Sequence changes in a minibinder against a bacterial RelE/ParE family toxin

The target is a bacterial type II toxin-antitoxin system toxin of the RelE/ParE family.

Target sequence: MSIVVKLTDRAHYDLQEIESYSLQRWGRKTANRYLEDIQTVLSLLQEKPDLLRHDPNISTPFKFYRVREHFLICTELEGVLVILTIKHGQLDLPSRILELEPTLLQEADLLHQRLEAAEKKRNRHPPQEISICRTGTCA

Starting binder sequence: MSKLEKILEEYIRYLKENREDLTWEEKQAMYKKVSAIIDNDDDGDLSDEEREYYRSVLRRHHLRFLYNEDDD

In silico complex, binder last:
């Protein structure tokens, strides 16, 4: 069953920080592959949200999914899978997520309010198809 | 300015101008088209590093447009 996936502002910022760190440490090609794996998981979770798991050792409504050395920390809110933050897997990660929980829930609620406002703006018509070509005349 | 740079600028401008009217599927389809152009550009003397740079630019913008608060 397909679900809408959205990232909070924090999760977007985390993604940018992961890219910047990976670029500096391993170079652009490796950083691109790392970020592509995260992108693939986001698409996978859109189709298969059942892959998300609760952490059995902490009491939280949040679900987790590992990609490479990071975890996507997620919650489902009114039919939307919200990616709350993307954190490096560390031994103390569950404790840090519990500390952040009130803030992460507030950020998810703000995202939901923005999505409700956007939903009330109905799609008017299909957009024009863009004309992108692979010829020298496009450069 | 390279032709890939111009294609990316057009992609970004189009998405910004039509953000509220595009669905998730339409944004994904456009990403796939531009991605294929970057992957298969035989017309330029693109180095591997330049190609990777354009992939990173495309991905950054695509993820912003796809997963923002405006998912029609």
């Amino acid at each position: 069953m397909s679900i809408v996936v959205k990232l909070t502002d924090r999760a977007h910022y985390d993604l940018q920080e992961i890219e910047s760190y990976s670029l500096q440490r391993w170079g652009r090609k490796t950083a691109n592959r790392y970020l592509e794996d995260i992108q693939t998981v986001l698409s996978l979770l859109q189709e298969k949200p059942d892959l998300l798991r609760h952490d059995p050792n902490i009491s939280t409504p949040f679900k987790f999914y590992r990609v490479r050395e990071h975890f996507l920390i997620c919650t489902e809110l009114e039919g939307v899978l919200v990616i709350l933050t993307i954190k490096h897997g560390q031994l103390d990660l569950p404790s840090r997520i519990l500390e952040l929980e009130p803030t992460l829930l507030q950020e998810a609620d703000l995202l939901h309010q923005r999505l409700e406002a956007a939903e009330k703006k109905r799609n008017r018509h299909p957009p024009q198809e863009i004309s992108i070509c692979r010829t020298g005349t496009c450069a | 300015m390279s032709k890939l740079e111009k294609i990316l600028e057009e992609y970004i401008r189009y998405l910004k101008e039509n953000r509220e009217d595009l669905t998730w599927e339409e944004k994904q389809a456009m990403y796939k088209k531009v991605s294929a152009i970057i992957d298969n550009d035989d017309d330029g003397d693109l180095s591997d590093e330049e190609r990777e740079y354009y992939r990173s630019v495309l991905r950054r913008h695509h993820l912003r447009f796809l997963y923002n608060e405006d998912d029609d």

All structures and effects of sequence changes described here are computed predictions, not measurements.

Round 1. Tyr14Asp+Glu49Lys changes the binder's first and third helices. Tyr14 has no stable target contact, and Glu49 only grazes target Arg28. The predicted outcome is a large loss in binding, so the starting design remains the incumbent, the best so far. Neither new residue holds a contact, and the binder shifts position. The contacts do not explain the loss, though removing an aromatic ring could disturb the binder's own packing.

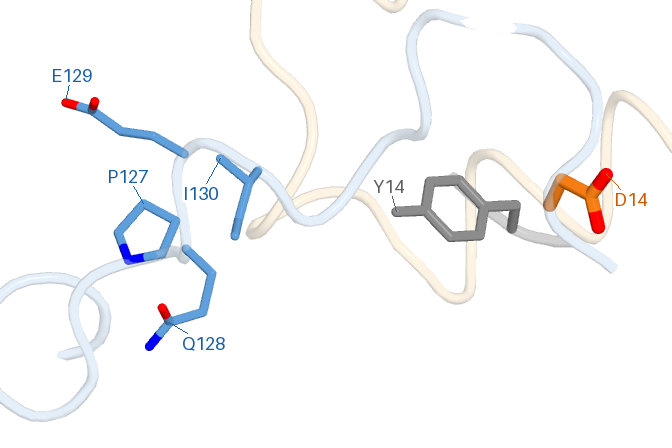
Tyr14Asp is shown with target Pro127 through Ile130, with the old side chain gray, the new one orange and target residues blue. In every panel, a dashed line is a polar contact in that particular model; the text counts only contacts that most of the models share.

Round 2. Glu26Arg+Asp72Glu replaces a second-helix residue resting on target Pro127 and the binder's last residue, which has no lasting contact. The variant is predicted to bind about as tightly as the incumbent and is not kept. The pose moves, and neither new side chain engages the target, suggesting that the Pro127 contact is dispensable.

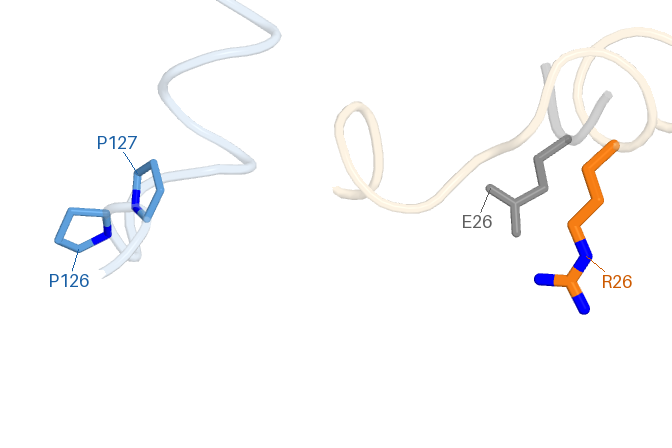
Glu26Arg is shown with target Pro126 and Pro127.

Round 3. Tyr31Met replaces a second-helix tyrosine that lies against target Gln39 and hydrogen-bonds to it. Compared with the incumbent, the swap produces looser predicted binding and is dropped. Met31 scarcely reaches Gln39, and binder Trp24 loses its hydrogen bond to target Gln46 as the pose changes. Binder Arg59 gains a salt bridge to target Glu36, but this apparently cannot make up for the tyrosine's ring and hydroxyl.

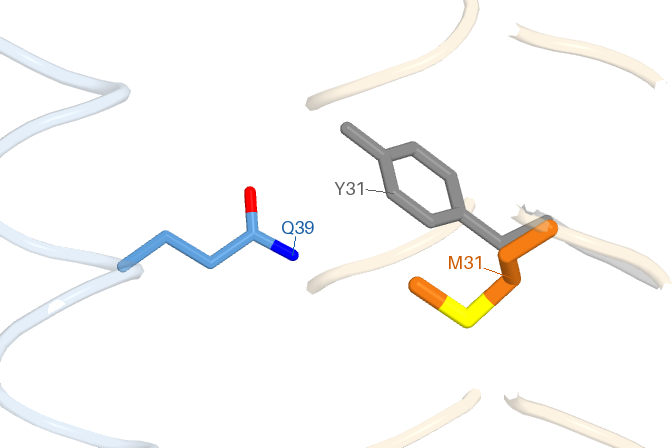
Tyr31Met is shown with target Gln39.

Round 4. Glu10Tyr+Arg55His alters a first-helix residue with no stable contact and a third-helix residue that brushes target Asn32 and Glu36. The outcome for predicted engagement is a large loss, and the incumbent stays. In the shifted complex, Tyr10 finds no partner and His55 only skims Asn32. Losing a positive charge near Glu36 may matter, but such faint contacts do not account for the result.

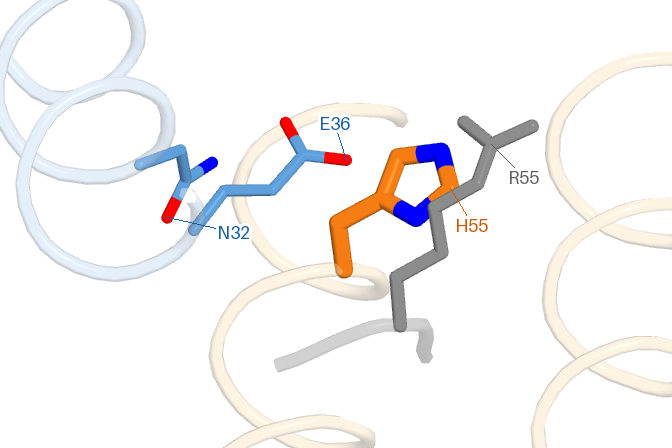
Arg55His is shown with target Asn32 and Glu36.

Round 5. Tyr14Ser+Leu63Gln replaces Tyr14, which lacks a steady partner, and a third-helix leucine that sits against target Gln39. The variant is expected to bind far less tightly than the incumbent and is discarded. No reliable arrangement of the complex emerges, so new contacts cannot be read. Both swaps put polar groups in place of largely hydrophobic ones, and either could be responsible.

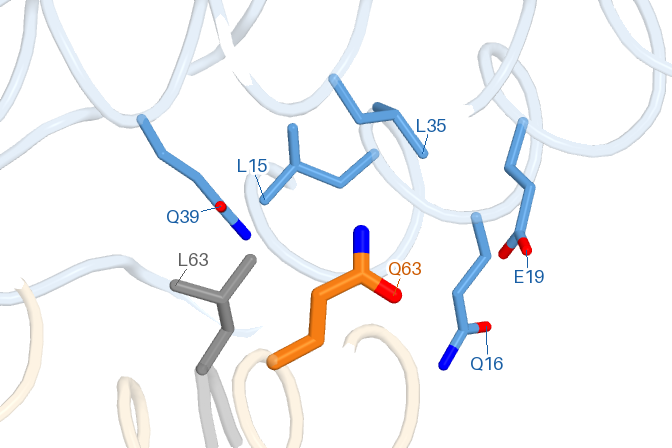
Leu63Gln is shown with target Leu15, Gln16, Glu19, Leu35 and Gln39.

Round 6. Asp21Trp+Glu69Asp changes the end of the first helix, which lightly touches target Arg124 and Pro127, and a tail residue lying on target Leu115. The pair produces about equivalent predicted binding and is not carried forward. The binder repositions, with Trp21 spreading across target His125 through Gln128 and Asp69 forming a salt bridge with target Lys6. Added contact with that target loop may be worth little, perhaps because the loop is mobile.

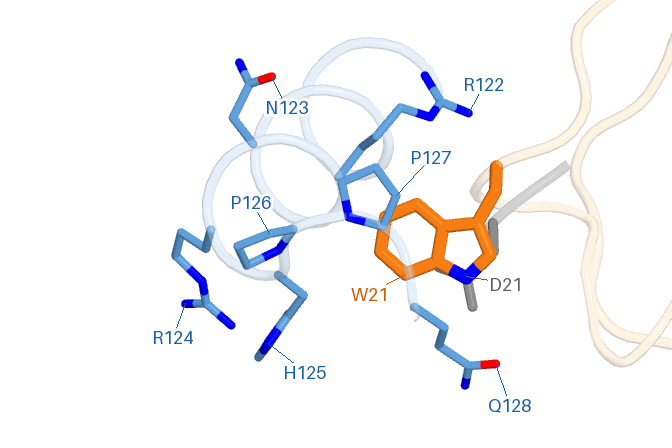
Asp21Trp is shown with target Arg122 through Gln128.

Round 7. Ser56Gly+Arg59Leu changes the middle of the third helix. Ser56 hydrogen-bonds to target Arg28, while Arg59 forms a salt bridge with target Glu19, hydrogen-bonds to target Asn32 and lies against Asn32 and Leu35. The predicted outcome is an improvement, and this variant becomes the incumbent. Leu59 nestles against target Asn32, Leu35 and Glu36, and Gly56 makes only glancing contacts. The pose shifts, costing binder Tyr31 its hydrogen bond to target Gln39 and binder Tyr53 its contact with target Arg28. A nonpolar side chain may suit the surface around Leu35 better than a charge, and glycine may allow a closer approach, but their contributions cannot be separated.

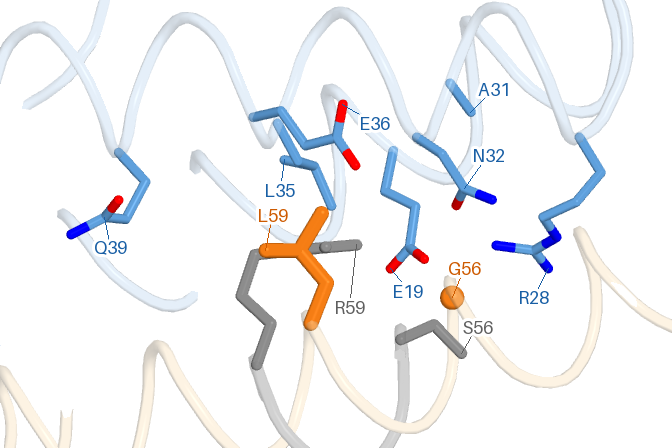
Ser56Gly+Arg59Leu is shown with target Glu19, Arg28, Asn32, Leu35 and Glu36.

Round 8. Asn68Gly+Glu69Pro alters the start of the binder's tail. In the incumbent, Asn68 rests on target His12, and Glu69 pairs with target Lys6 and touches Leu115. The variant is predicted to bind more tightly and takes over as the incumbent. The backbone of Gly68 hydrogen-bonds to target Lys6, Pro69 lies on target Leu111 and Arg114, and binder Tyr53 regains target Arg28 as the pose adjusts. A flexible glycine beside a rigid proline plausibly helps the tail turn against the target.

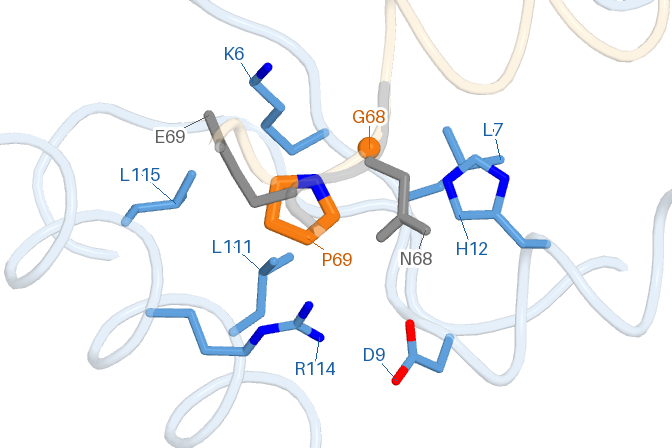
Asn68Gly+Glu69Pro is shown with target Lys6, His12, Leu111, Arg114 and Leu115.

Round 9. Leu22Val+Tyr53Met replaces a loop residue with no stable contact and the third-helix tyrosine lying on target Arg28. The pair yields about equivalent predicted binding, leaving the incumbent in place. Val22 stays unengaged and Met53 hardly touches Arg28, while binder Tyr31 picks up a hydrogen bond to target Glu36. A ring against Arg28 appears optional.

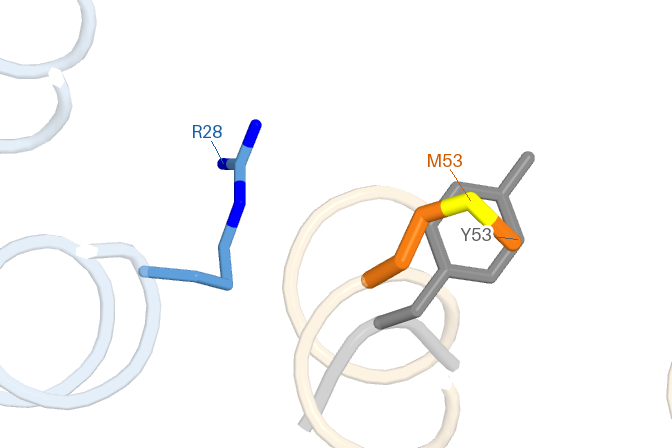
Tyr53Met is shown with target Arg28.

Round 10. Glu52Leu+Pro69Val changes the third helix and the tail. Glu52 lies against target Arg28 and Lys29 and hydrogen-bonds to target Asn32 through both backbone and side chain; Pro69 rests on target Leu111 and Arg114. The predicted outcome is essentially no change, and the pair is not adopted. In an altered pose, Leu52 keeps the packing and the backbone bond, Val69 covers target Arg114 and Leu115, and binder Arg55 gains a salt bridge to target Glu36. Both positions seem to tolerate an aliphatic side chain.

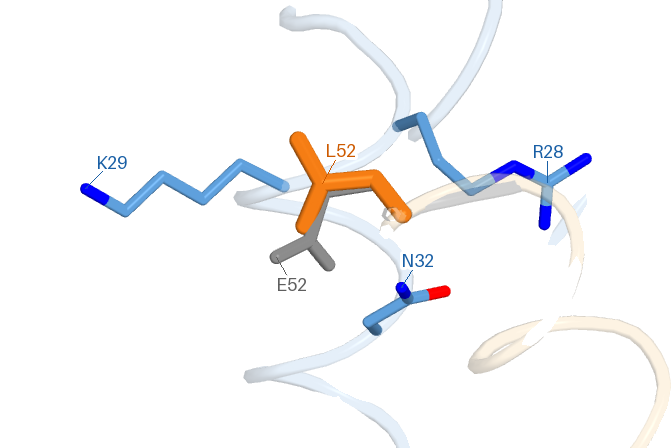
Glu52Leu is shown with target Arg28, Lys29 and Asn32.

Round 11. Glu52Gln alone removes the charge from the side chain that meets target Arg28, Lys29 and Asn32. The variant is expected to bind about as tightly as the incumbent, which is retained. Gln52 preserves those contacts; binder Arg55 again pairs with target Glu36, and binder Tyr53 leaves target Arg28. Together with the leucine result, this suggests that packing and the backbone bond matter more here than charge.

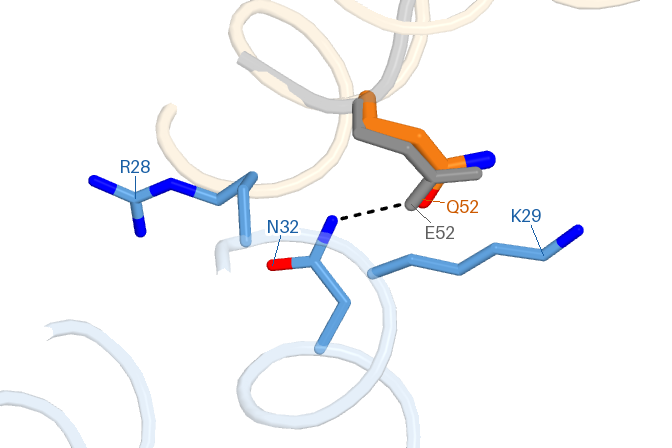
Glu52Gln is shown with target Arg28, Lys29 and Asn32.

Round 12. Arg60Glu+Leu66Met changes the later part of the third helix. Arg60 forms a salt bridge with target Glu19, although close to the like-charged target Arg28, and Leu66 grazes target Val5, Lys6 and Gln39. The pair produces looser predicted binding and is set aside. Glu60 now puts a negative charge beside Glu19, while Met66 remains marginal. Repulsion is the likeliest cause, though the methionine is not tested separately.

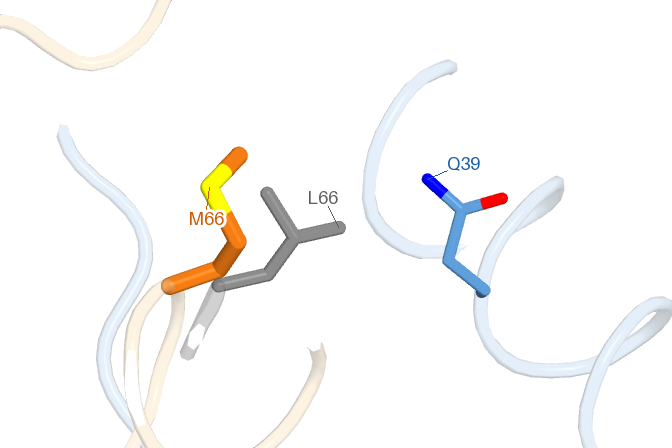
Leu66Met is shown with target Gln39.

Round 13. Tyr14Leu+Gly68Tyr changes the first helix and the tail. In this incumbent, Tyr14 hydrogen-bonds to the backbone of target Cys133 and touches Cys138, and the Gly68 backbone bonds to target Lys6. The outcome for predicted engagement is a loss, so neither swap is kept. The pose moves and Leu14 has no stable contact. Tyr68 lies on target Asp9 and His12 and hydrogen-bonds to Asp9, but the Lys6 bond is gone. Either the missing ring at position 14 or the reduced backbone freedom at 68 could explain the loss.

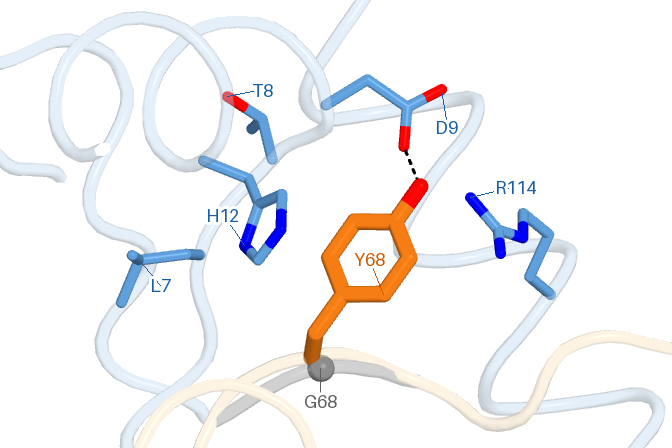
Gly68Tyr is shown with target Leu7, Thr8, Asp9, His12 and Arg114.

Round 14. Leu59Ala+Arg60Lys replaces the leucine set against target Asn32, Leu35 and Glu36 and the arginine paired with target Glu19. The variant is predicted to bind far less tightly than the incumbent and is dropped. Lys60 maintains the salt bridge, whereas Ala59 loses steady contact altogether. This points to lost bulk at position 59, although the lysine may contribute.

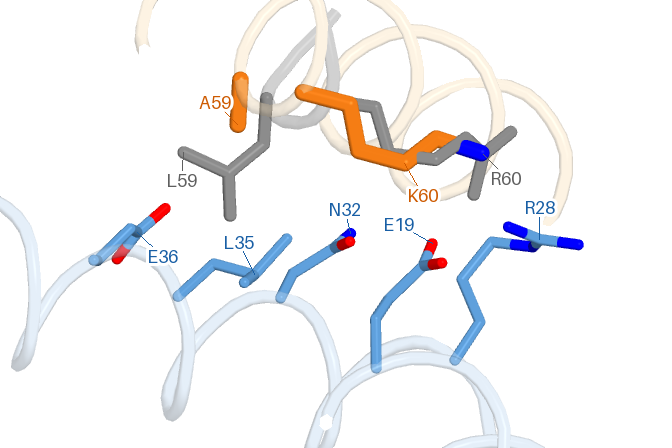
Leu59Ala+Arg60Lys is shown with target Glu19, Arg28, Asn32, Leu35 and Glu36.

Round 15. Leu63Ala+Arg64Ala shortens adjacent third-helix side chains. Leu63 sits against target Gln39, and Arg64 lies on target His12 and hydrogen-bonds to it. The pair gives looser predicted binding, and the incumbent stands. Both alanines make only faint contacts. Binder Leu59 and His62 gain hydrogen bonds to target Gln39, but these apparently do not compensate for the surface left uncovered.

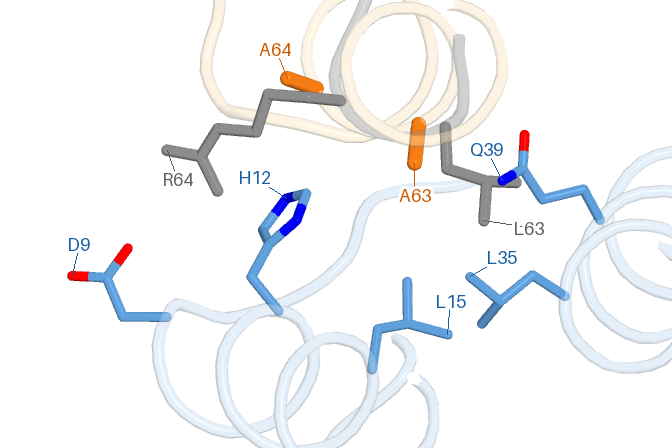
Leu63Ala+Arg64Ala is shown with target His12, Leu15, Leu35 and Gln39.

Round 16. Asp70Pro replaces a tail residue that forms salt bridges with target Lys6 and Arg122. The predicted outcome is an improvement, making this the new incumbent. Pro70 rests on target Arg114 and Leu115, and its backbone hydrogen-bonds to Arg114. As the pose shifts, binder Tyr14 meets target Pro127 and binder Tyr31 settles on target Gln39, while binder Tyr67 stops packing against target Leu7. Proline probably stiffens the tail and covers nonpolar surface, which may be worth more than exposed salt bridges.

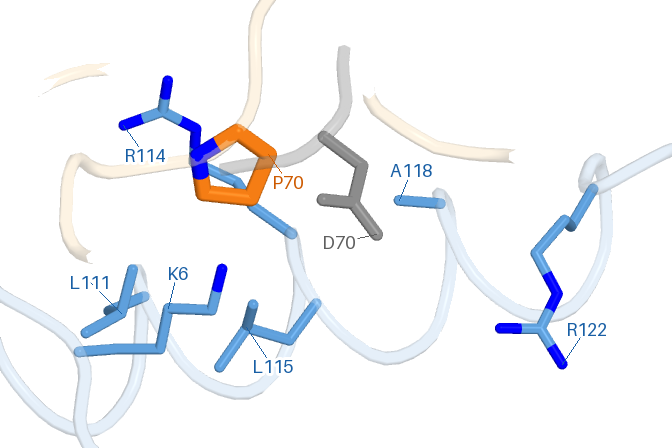
Asp70Pro is shown with target Lys6, Arg114, Leu115 and Arg122.

Round 17. Asp21Asn+Arg60Met neutralizes a first-helix residue touching target Asn123 and the third-helix arginine that pairs with target Glu19 near Arg28. The variant is expected to bind about as tightly as the incumbent and is not adopted. Asn21 adds a hydrogen bond to the Asn123 backbone, and Met60 lies across target Leu15, Gln16, Glu19 and Leu35. Binder Ile7, Tyr14 and Tyr31 lose some packing. Nonpolar contact seems able to stand in for the salt bridge at position 60.

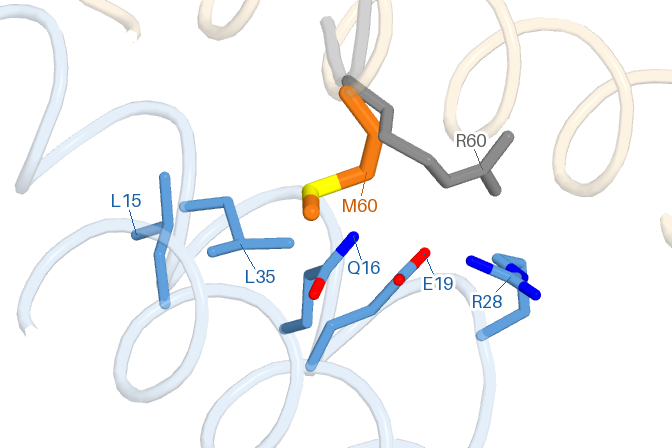
Arg60Met is shown with target Leu15, Gln16, Glu19, Arg28 and Leu35.

The best design is that of round 16, carrying Ser56Gly+Arg59Leu+Asn68Gly+Glu69Pro+Asp70Pro. It is predicted to bind far more tightly than the starting design, with a confidently modelled interface.

Final binder sequence: MSKLEKILEEYIRYLKENREDLTWEEKQAMYKKVSAIIDNDDDGDLSDEEREYYRGVLLRHHLRFLYGPPDD

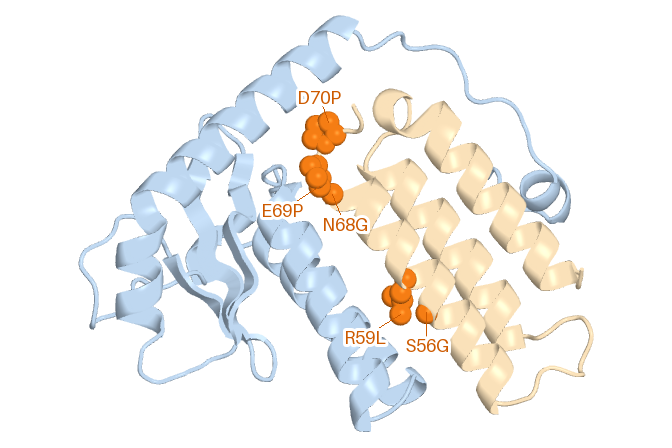
The final complex is shown with the target pale blue, the binder pale orange and the side chains that differ from the start as orange spheres.

The predictions favor a third helix that presents substantial nonpolar side chains to the target surface around Leu15, Leu35 and Gln39. Leucine suits binder positions 59, alongside Gly56, and 63, with Arg64 lying on target His12. Position 60 accepts arginine or methionine beside target Glu19, and position 52 accepts glutamate, glutamine or leucine. In the final model, binder Tyr67 rests on target Val5 and Leu42 and pairs its backbone with target Leu7, and binder Trp24 bonds to target Gln46, though neither binder residue is ever swapped.

The strongest single-swap evidence favors tyrosine at binder position 31, against target Gln39, and proline at 70, against target Arg114 and Leu115. Ahead of that proline, the predictions favor Gly68 followed by proline, which in the final model lies on target Thr8, Asp9 and His12. Binder Glu10 and Tyr14 end up bonding to the target's C-terminal segment, and every variant replacing either fares worse, though always with another swap present. On similarly paired evidence, the predictions disfavor alanine at 59, 63 or 64, glutamine at 63, a negative charge at 60 and a bulky residue at 68.